# Designing an antibody against an Rrf2 family regulator

The target is an Rrf2 family transcriptional regulator from the Patescibacteria group: MFGLTKKTDYGLELMIALAKNYGQGPIALRQIAKQKKLPFKYLEQVIVPLREIGLIEAKQGRGGGYFLKKQPQEVSVAEIVEILEGPVEIGACFGCPKAMICSQKDVWTEVGDKVRETIEGKTLKDLIK

The starting antibody Fv, with its heavy and light chains each numbered sequentially, is: VH: QVQLQESGPGLVKPSETLSLTCTVSGFSVSKNNWHWVRQAPGKGLEWLGVIIYGELIQYNTPFTSRLTISVDTSKNQFSLKLSSVTAADTAVYYCARGPRGAMEHWGQGTLVTVSS VL: EIVLTQSPDFQSVTPKEKVTITCRASQSIRIALHWYQQKPDQSPKLLIKHASMLQSGIPSRFSGSGSGTDFTLTINSLEAEDAATYYCQQSFDNPYTFGQGTKLEIK

Computed backbone of the complex, before any changes:
């Protein structure tokens, strides 16, 4: 019912790599792809929205690459998931044209709220082991 | 559901310290981003600062010498102290929660008047 | 510090009409711009974040667009309860800043 798309999974892995390297200068996207064994072209796709909301910066030139614009503890997992997946919705009733008559709507709204609140309590710092 | 409520004195004398507390329910104050924003009567909104996960504090630049933001996890509260106040500090003060760049939940606001 | 300039400062509008409010940033903030509605004697209410992401519970007549320095809040078919002051806010850099506000009144 709830699961990460490849886009969100790879985006989280990208952000974890940048968080582990925080304060150590830019890291090339190809280096992240190699270290994480992730498709380089997929990382090129997920980095765009993450950069657009101001979480990532790029440095061009020799020794260039990408780095977090904010400290890992400033970056919520909820913000990453939201920009890559959209708002968290649980159950078949969410976005359904007949949601107003669905007897299950209140239960799945409550579940979705709890999932969202849980994710909002986590940062990139929590994901760095 | 997250609920925030500001409390503190509504009247503060010039040169003294304005002290406000935001009581949070529905979420732990030690998690997420907790902001203070103010609005002078008839004016726009002004961001004062944020405390992030009970540890990292960021202040709006002109307030760095006068403003202290702190957290009390045992009471699930976070607080604002603004020292050396003048009439220019008269405003409605809001606390807010904003884990994702925007402030999604707001308190009701409390008016603080700085007057002799 | 990033300055946000809204236009217009004030607008008197007939119900059912389309309303456009702009916000211009002094430098690129990409899409790190958010819109709030504030009715008299009430707290601000988040409408849109990241330029175009409509928040849950906000009527679909509200929409946002833009990137970089120029942003627009649009209200299609204005309703009487939309009379309020509207603010843009950026989260690209510290300090967070707000536009000066746009007051909408209903004719």
């Amino acid at each position: 019912m709830f699961g990460l798309t490849k886009k969100t999974d790879y985006g989280l892995e990208l952000m974890i790599a940048l968080a582990k390297n925080y304060g150590q200068g830019p890291i090339a996207l190809r280096q992240i792809a190699k270290q994480k064994k992730l498709p380089f072209k997929y990382l090129e796709q997920v980095i765009v929205p993450l950069r657009e909301i101001g979480l990532i910066e790029a440095k061009q030139g020799r020794g260039g690459g990408y780095f977090l614009k904010k400290q890992p503890q400033e970056v919520s997992v909820a913000e990453i998931v939201e920009i890559l997946e959209g708002p968290v919705e649980i159950g078949a009733c969410f976005g359904c044209p007949k949601a107003m008559i669905c007897s299950q709507k209140d239960v799945w709204t409550e579940v979705g709220d709890k999932v969202r609140e849980t994710i909002e309590g986590k940062t990139l710092k929590d994901l760095i082991k | 559901q997250v609920q925030l409520q500001e409390s503190g004195p509504g009247l503060v004398k010039p040169s003294e310290t304005l002290s406000l507390t935001c009581t949070v329910s529905g979420f732990s104050v030690s998690k997420n981003n907790w902001h203070w924003v103010r609005q002078a009567p008839g004016k726009g909104l002004e961001w004062l600062g944020v405390i992030i996960y009970g540890e990292l504090i960021q202040y709006n630049t002109p307030f760095t010498s006068r403003l202290t933001i702190s957290v009390d996890t045992s009471k699930n509260q976070f607080s604002l102290k603004l020292s050396s106040v003048t009439a220019a500090d008269t405003a409605v003060y809001y606390c807010a929660r904003g884990p994702r760049g925007a402030m999604e939940h707001w308190g009701q606001g409390t008016l603080v008047t700085v007057s002799s | 510090e990033i300055v946000l300039t809204q236009s217009p400062d004030f607008q008197s509008v007939t119900p059912k009409e389309k309303v456009t409010i702009t916000c211009r940033a002094s430098q690129s903030i990409r899409i790190a711009l958010h819109w709030y509605q504030q009715k008299p004697d009430q707290s601000p209410k988040l409408l849109i974040k990241h330029a175009s992401m409509l928040q849950s519970g906000i009527p679909s007549r509200f929409s946002g667009s833009g990137s970089g320095t120029d942003f627009t809040l649009t209200i299609n078919s204005l309703e009487a309860e939309d009379a309020a002051t509207y603010y843009c806010q950026q989260s690209f850099d510290n300090p967070y800043t707000f536009g000066q506000g746009t007051k909408l009144e209903i004719k």

Every structure and every effect on binding described here is a computational prediction, and none has been measured.

How does changing heavy leucine 56 to asparagine and light methionine 53 to arginine rate? The leucine rests against target Gln73 and Glu74, the methionine against target Glu82. The pair is predicted to be very harmful, so the starting design remains the template, the best design so far. The variant cannot be placed reliably on the target. Lost packing may be responsible, but neither substitution can be singled out.

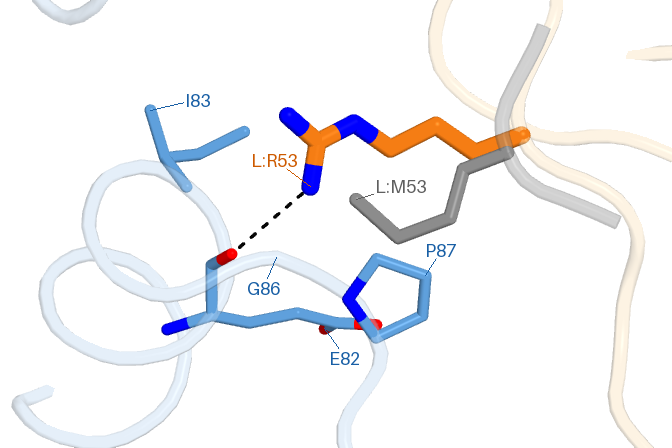
Light methionine 53 to arginine near target Glu82, Ile83 and Pro87, with the old side chain gray, the new one orange and target residues blue. Throughout, dashed lines are the polar contacts of just the one model drawn; a bond that most other predictions lack is treated as absent in the text.

Does changing heavy lysine 31 to leucine and light lysine 49 to threonine improve or spoil binding? The first lysine grazes target Gly121, while the second, a framework residue, forms a salt bridge with target Glu82. The pair is predicted to spoil it, leaving no dependable binding arrangement. Threonine cannot keep that salt bridge, though either substitution could be at fault.

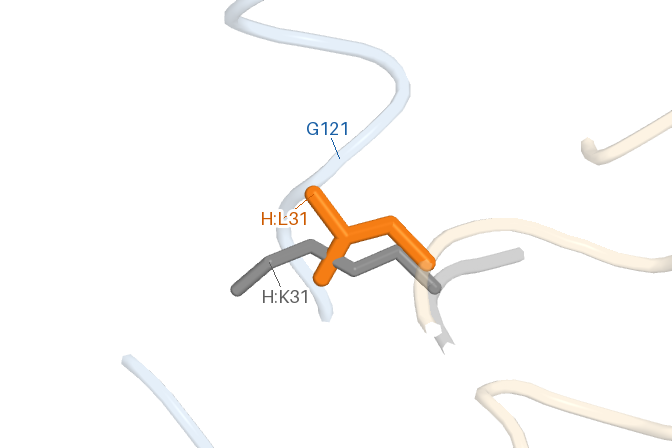
Heavy lysine 31 to leucine beside target Gly121.

Would heavy proline 99 to phenylalanine be preferred over the template? This CDR-H3 proline touches target Glu120, and its backbone hydrogen-bonds to target Ser76. No, the template is predicted to bind far better, and the variant's position is uncertain. Proline's ring may hold the loop in a shape that bulky phenylalanine cannot maintain.

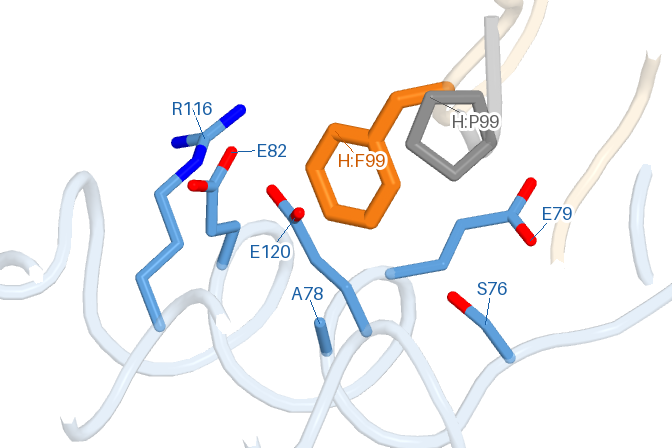
Heavy proline 99 to phenylalanine near target Ser76, Glu79 and Glu120.

How does heavy arginine 100 to glutamate rate? The arginine lies against target Ala78 and Glu79 and forms salt bridges with Glu82 and Glu120. The prediction is very harmful, with no convincing complex. Reversing the charge among these target glutamates probably turns attraction into repulsion.

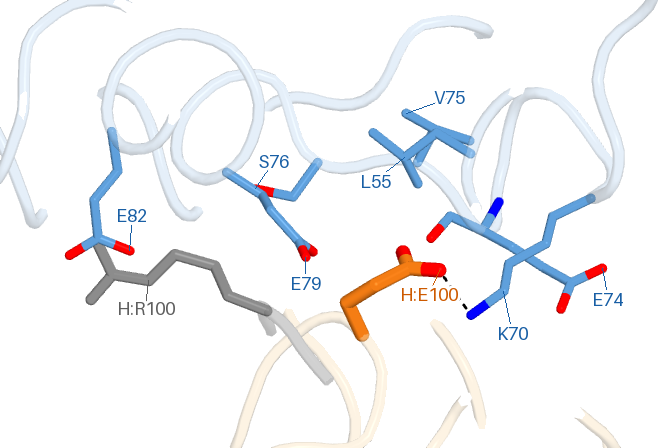
Heavy arginine 100 to glutamate near target Lys70, Glu79 and Glu82.

Does light phenylalanine 92 to valine help or hurt? This CDR-L3 residue leans on target Gly54 and Lys69, with a backbone hydrogen bond to the latter. It hurts predicted binding badly, and no trustworthy contacts emerge. Valine may be too small to stand in for the ring.

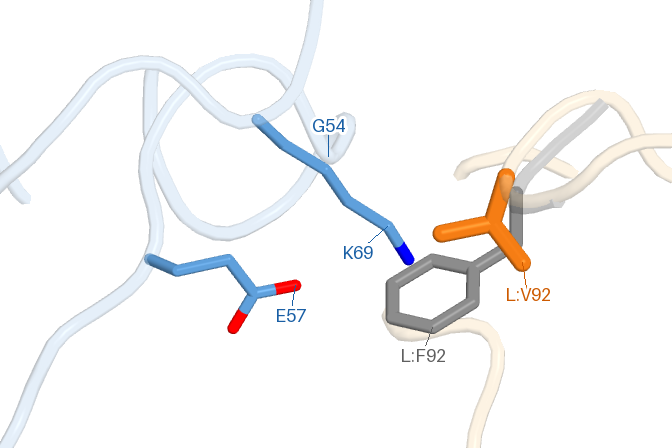
Light phenylalanine 92 to valine near target Gly54, Glu57 and Lys69.

Would heavy glutamine 58 to lysine, together with light phenylalanine 92 to isoleucine, be preferred? The CDR-H2 glutamine hydrogen-bonds to target Glu74, and the phenylalanine meets target Gly54 and Lys69. Yes, this variant is predicted to bind better and becomes the template. Heavy Lys58 forms a salt bridge with target Glu74, while light Ile92 keeps the backbone hydrogen bond but loses the ring's packing. Heavy Phe27 also gains contact with target Glu120. The new charge pair may outweigh the lost packing, or isoleucine may fit better than valine; the two contributions cannot be separated.

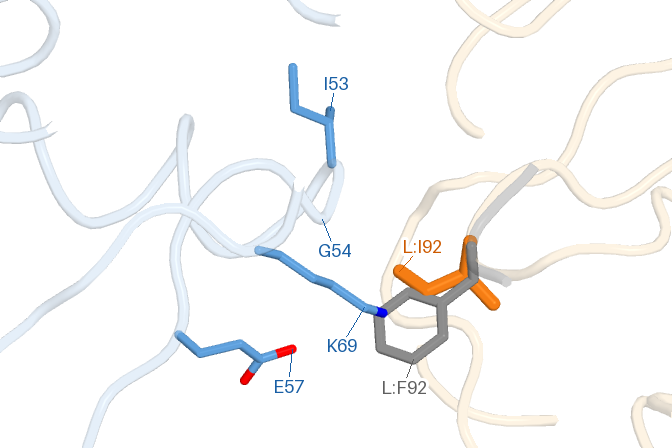
Light phenylalanine 92 to isoleucine near target Ile53, Gly54 and Lys69.

How does heavy lysine 31 to asparagine rate? This CDR-H1 lysine only brushes target Glu120 and Gly121. It is predicted to be very harmful, leaving the antibody without a clear placement. Such faint contacts do not explain the loss, although a positive charge could attract this acidic surface from a distance.

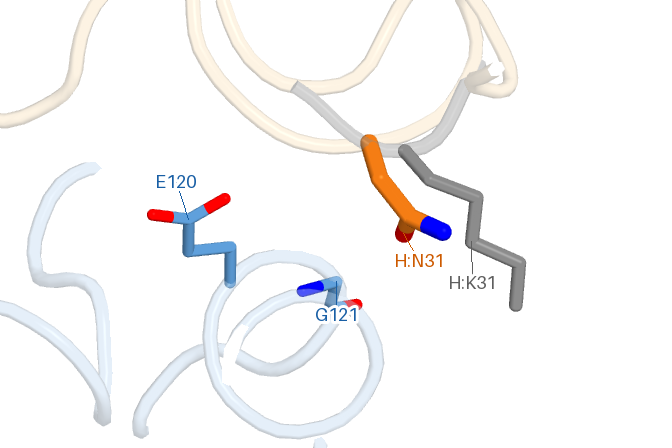
Heavy lysine 31 to asparagine, laid onto the earlier design's pose, near target Glu120 and Gly121.

Does heavy proline 99 to phenylalanine improve or spoil binding in the updated template? The proline still contacts target Ser76 and Glu120. It severely spoils predicted binding, and the complex is again uncertain. The same result in both backgrounds supports the idea that this loop needs proline's shape or compactness.

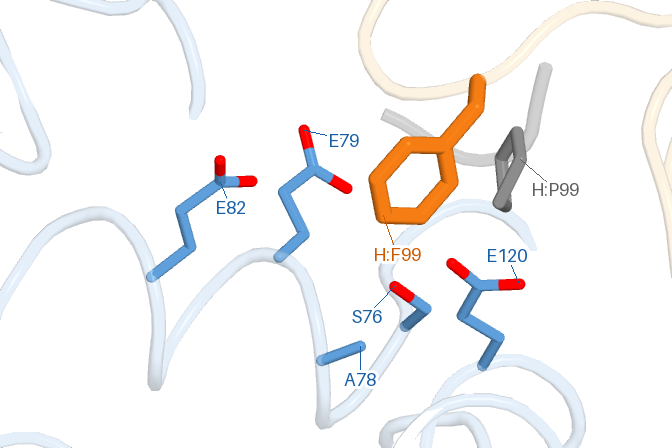
Heavy proline 99 to phenylalanine near target Ser76, Ala78 and Glu120.

Would light arginine 30 to serine be preferred? This CDR-L1 arginine hydrogen-bonds to the backbone of target Arg51, lies along Glu52 and forms a salt bridge with Glu57. No, the template is expected to bind far better, and the variant has no reliable docking position. Short, uncharged serine probably cannot replace that network.

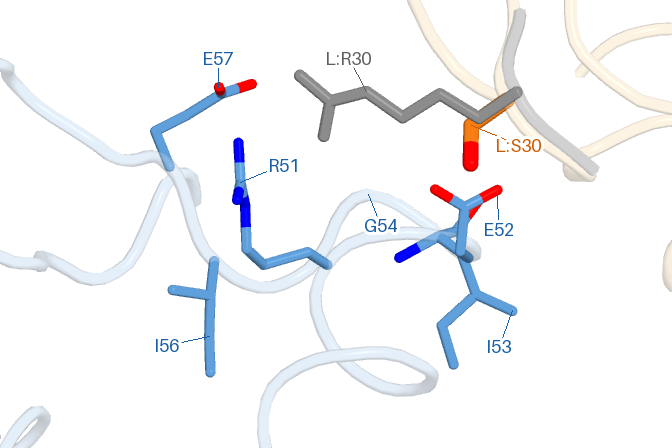
Light arginine 30 to serine, laid onto the earlier design's pose, near target Arg51, Glu52 and Glu57.

How does heavy lysine 31 to serine rate? The lysine sits just within reach of target Glu120 and Gly121. The computed effect is very harmful, with no well-defined complex. Every replacement tried here removes the positive charge, which suggests that charge matters, though an effect on loop shape is also possible.

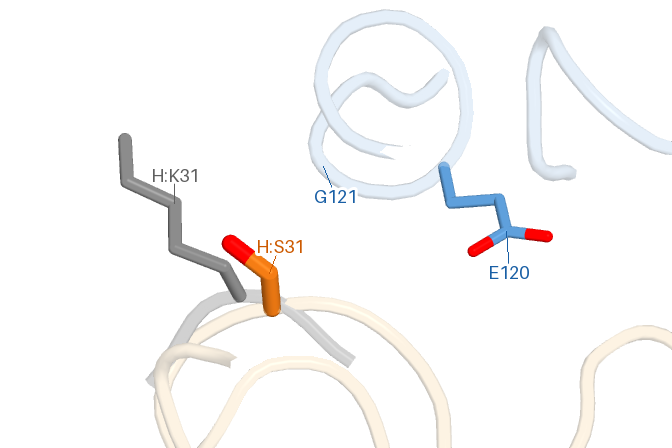
Heavy lysine 31 to serine, laid onto the earlier design's pose, near target Glu120 and Gly121.

Does heavy phenylalanine 27 to tyrosine improve or spoil binding? This CDR-H1 ring rests on target Glu117, Glu120 and Gly121. It is predicted to spoil it. The tyrosine only skims those residues, perhaps because its hydroxyl needs room or a partner and displaces the ring. Elsewhere, heavy Arg100 gains a hydrogen bond to the backbone of target Ile53 and contact with Leu55, but also approaches the target's like-charged Lys70.

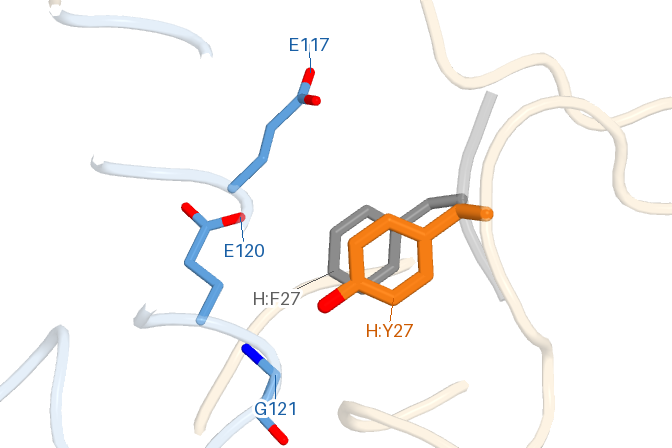
Heavy phenylalanine 27 to tyrosine near target Glu117, Glu120 and Gly121.

Would heavy isoleucine 52 to asparagine be preferred? This CDR-H2 isoleucine sits against target Glu74. Yes, the variant is predicted to bind better and becomes the template. Asparagine keeps that contact, while heavy Leu56 reaches target Gln71, and heavy Arg100 gains contact with target Leu55 and a salt bridge with Glu79. A polar amide probably suits a charged neighbor better than a hydrocarbon does, although the gain could also come from those other adjustments.

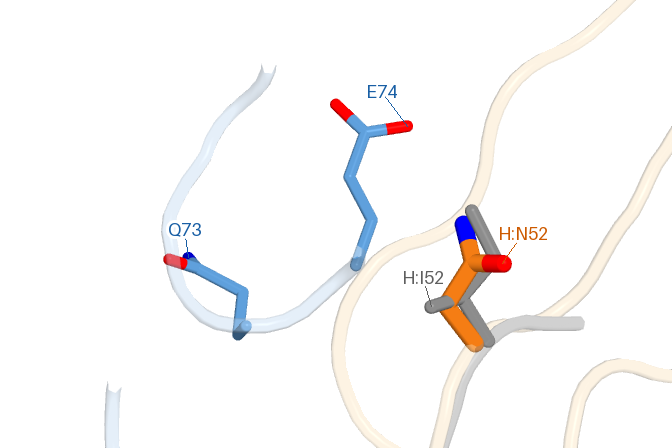
Heavy isoleucine 52 to asparagine near target Gln73 and Glu74.

How does heavy phenylalanine 27 to alanine rate? The ring now lies across target Glu117 and Glu120. Harmful, according to the prediction. Alanine makes no consistent target contact, probably because it is too short. In addition, heavy Lys58 moves near the like charge of target Lys70, and light Ile92 loses a backbone hydrogen bond to that same residue.

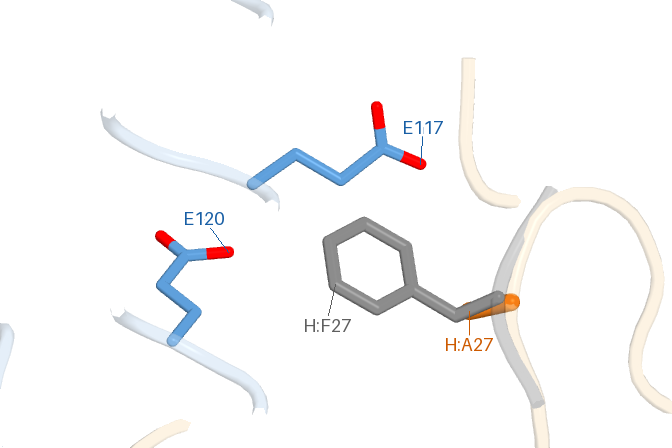
Heavy phenylalanine 27 to alanine near target Glu117 and Glu120.

Does light isoleucine 31 to lysine help or hurt? This CDR-L1 residue touches target Glu52 and Ile53 and shares a backbone-to-backbone hydrogen bond with Glu52. It seems to do neither to predicted binding, so the template stays. Lysine keeps both interactions with target Glu52 but loses Ile53, which light Ala32 now touches, while light His50 reaches target Ile83. The swap may be tolerated because the backbone bond needs no particular side chain and a neighbor takes over the packing.

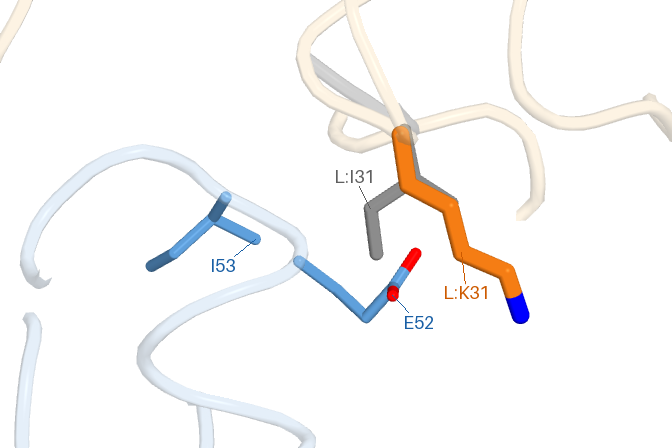
Light isoleucine 31 to lysine near target Glu52 and Ile53.

Would light serine 91 to tyrosine be preferred? This CDR-L3 serine makes only glancing contact with target Lys70. Yes, the variant is predicted to bind better, and the substitution is kept. Tyrosine settles against target Ile53, while light His50 gains a hydrogen bond to target Glu82 and contact with Ile83. The larger ring probably covers hydrophobic surface that serine cannot reach.

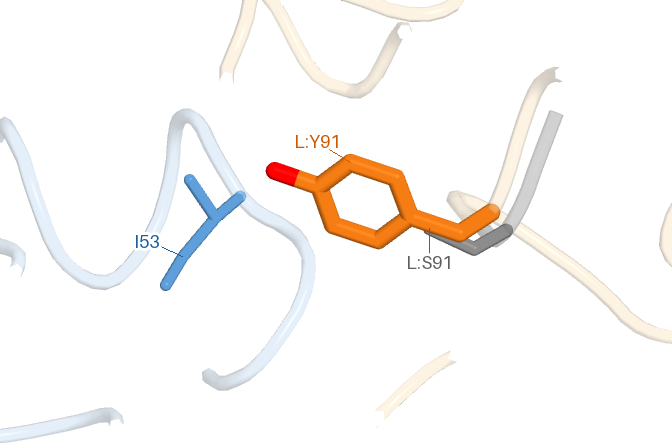
Light serine 91 to tyrosine beside target Ile53.

The best design overall carries heavy Asn52 and Lys58 with light Tyr91 and Ile92, and is predicted to bind far better than the start, through a confidently modelled interface. Its sequence is: VH: QVQLQESGPGLVKPSETLSLTCTVSGFSVSKNNWHWVRQAPGKGLEWLGVINYGELIKYNTPFTSRLTISVDTSKNQFSLKLSSVTAADTAVYYCARGPRGAMEHWGQGTLVTVSS VL: EIVLTQSPDFQSVTPKEKVTITCRASQSIRIALHWYQQKPDQSPKLLIKHASMLQSGIPSRFSGSGSGTDFTLTINSLEAEDAATYYCQQYIDNPYTFGQGTKLEIK

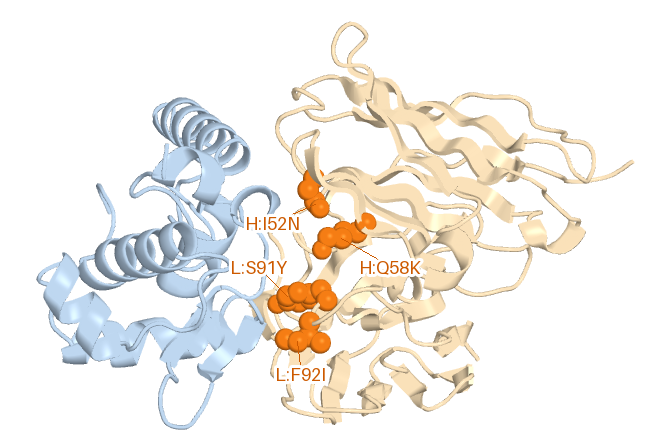
The whole final complex, with the target pale blue, the binder pale orange and side chains that differ from the start as orange spheres.

Against this target, the predictions favor positive side chains facing its glutamates. In the final model, heavy Lys58, Arg97 and Arg100 pair with target Glu74, Glu120 and Glu79, respectively, and light Arg30 and Lys49 pair with target Glu57 and Glu82. Heavy Glu55 supplies the opposite pairing with target Lys125. Placement matters, since an extra lysine at light position 31 brings no predicted gain.

Around those charges, the predictions favor phenylalanine at heavy 27 against target Glu117 and Glu120, tyrosine at light 91 against target Ile53, and polar asparagine at heavy 52 beside target Glu74. Heavy Tyr53 and light His50 add hydrogen bonds, and heavy Leu56 and light Met53 add packing, though none of these four is tested alone.

The predictions argue against reversing the charge of heavy Arg100, shortening light Arg30, putting a bulky ring in place of heavy Pro99, or shrinking or hydroxylating heavy Phe27. At light 92, valine fares poorly, and isoleucine is supported only alongside heavy Lys58. They also favor keeping heavy Lys31, which looks peripheral yet is costly to replace.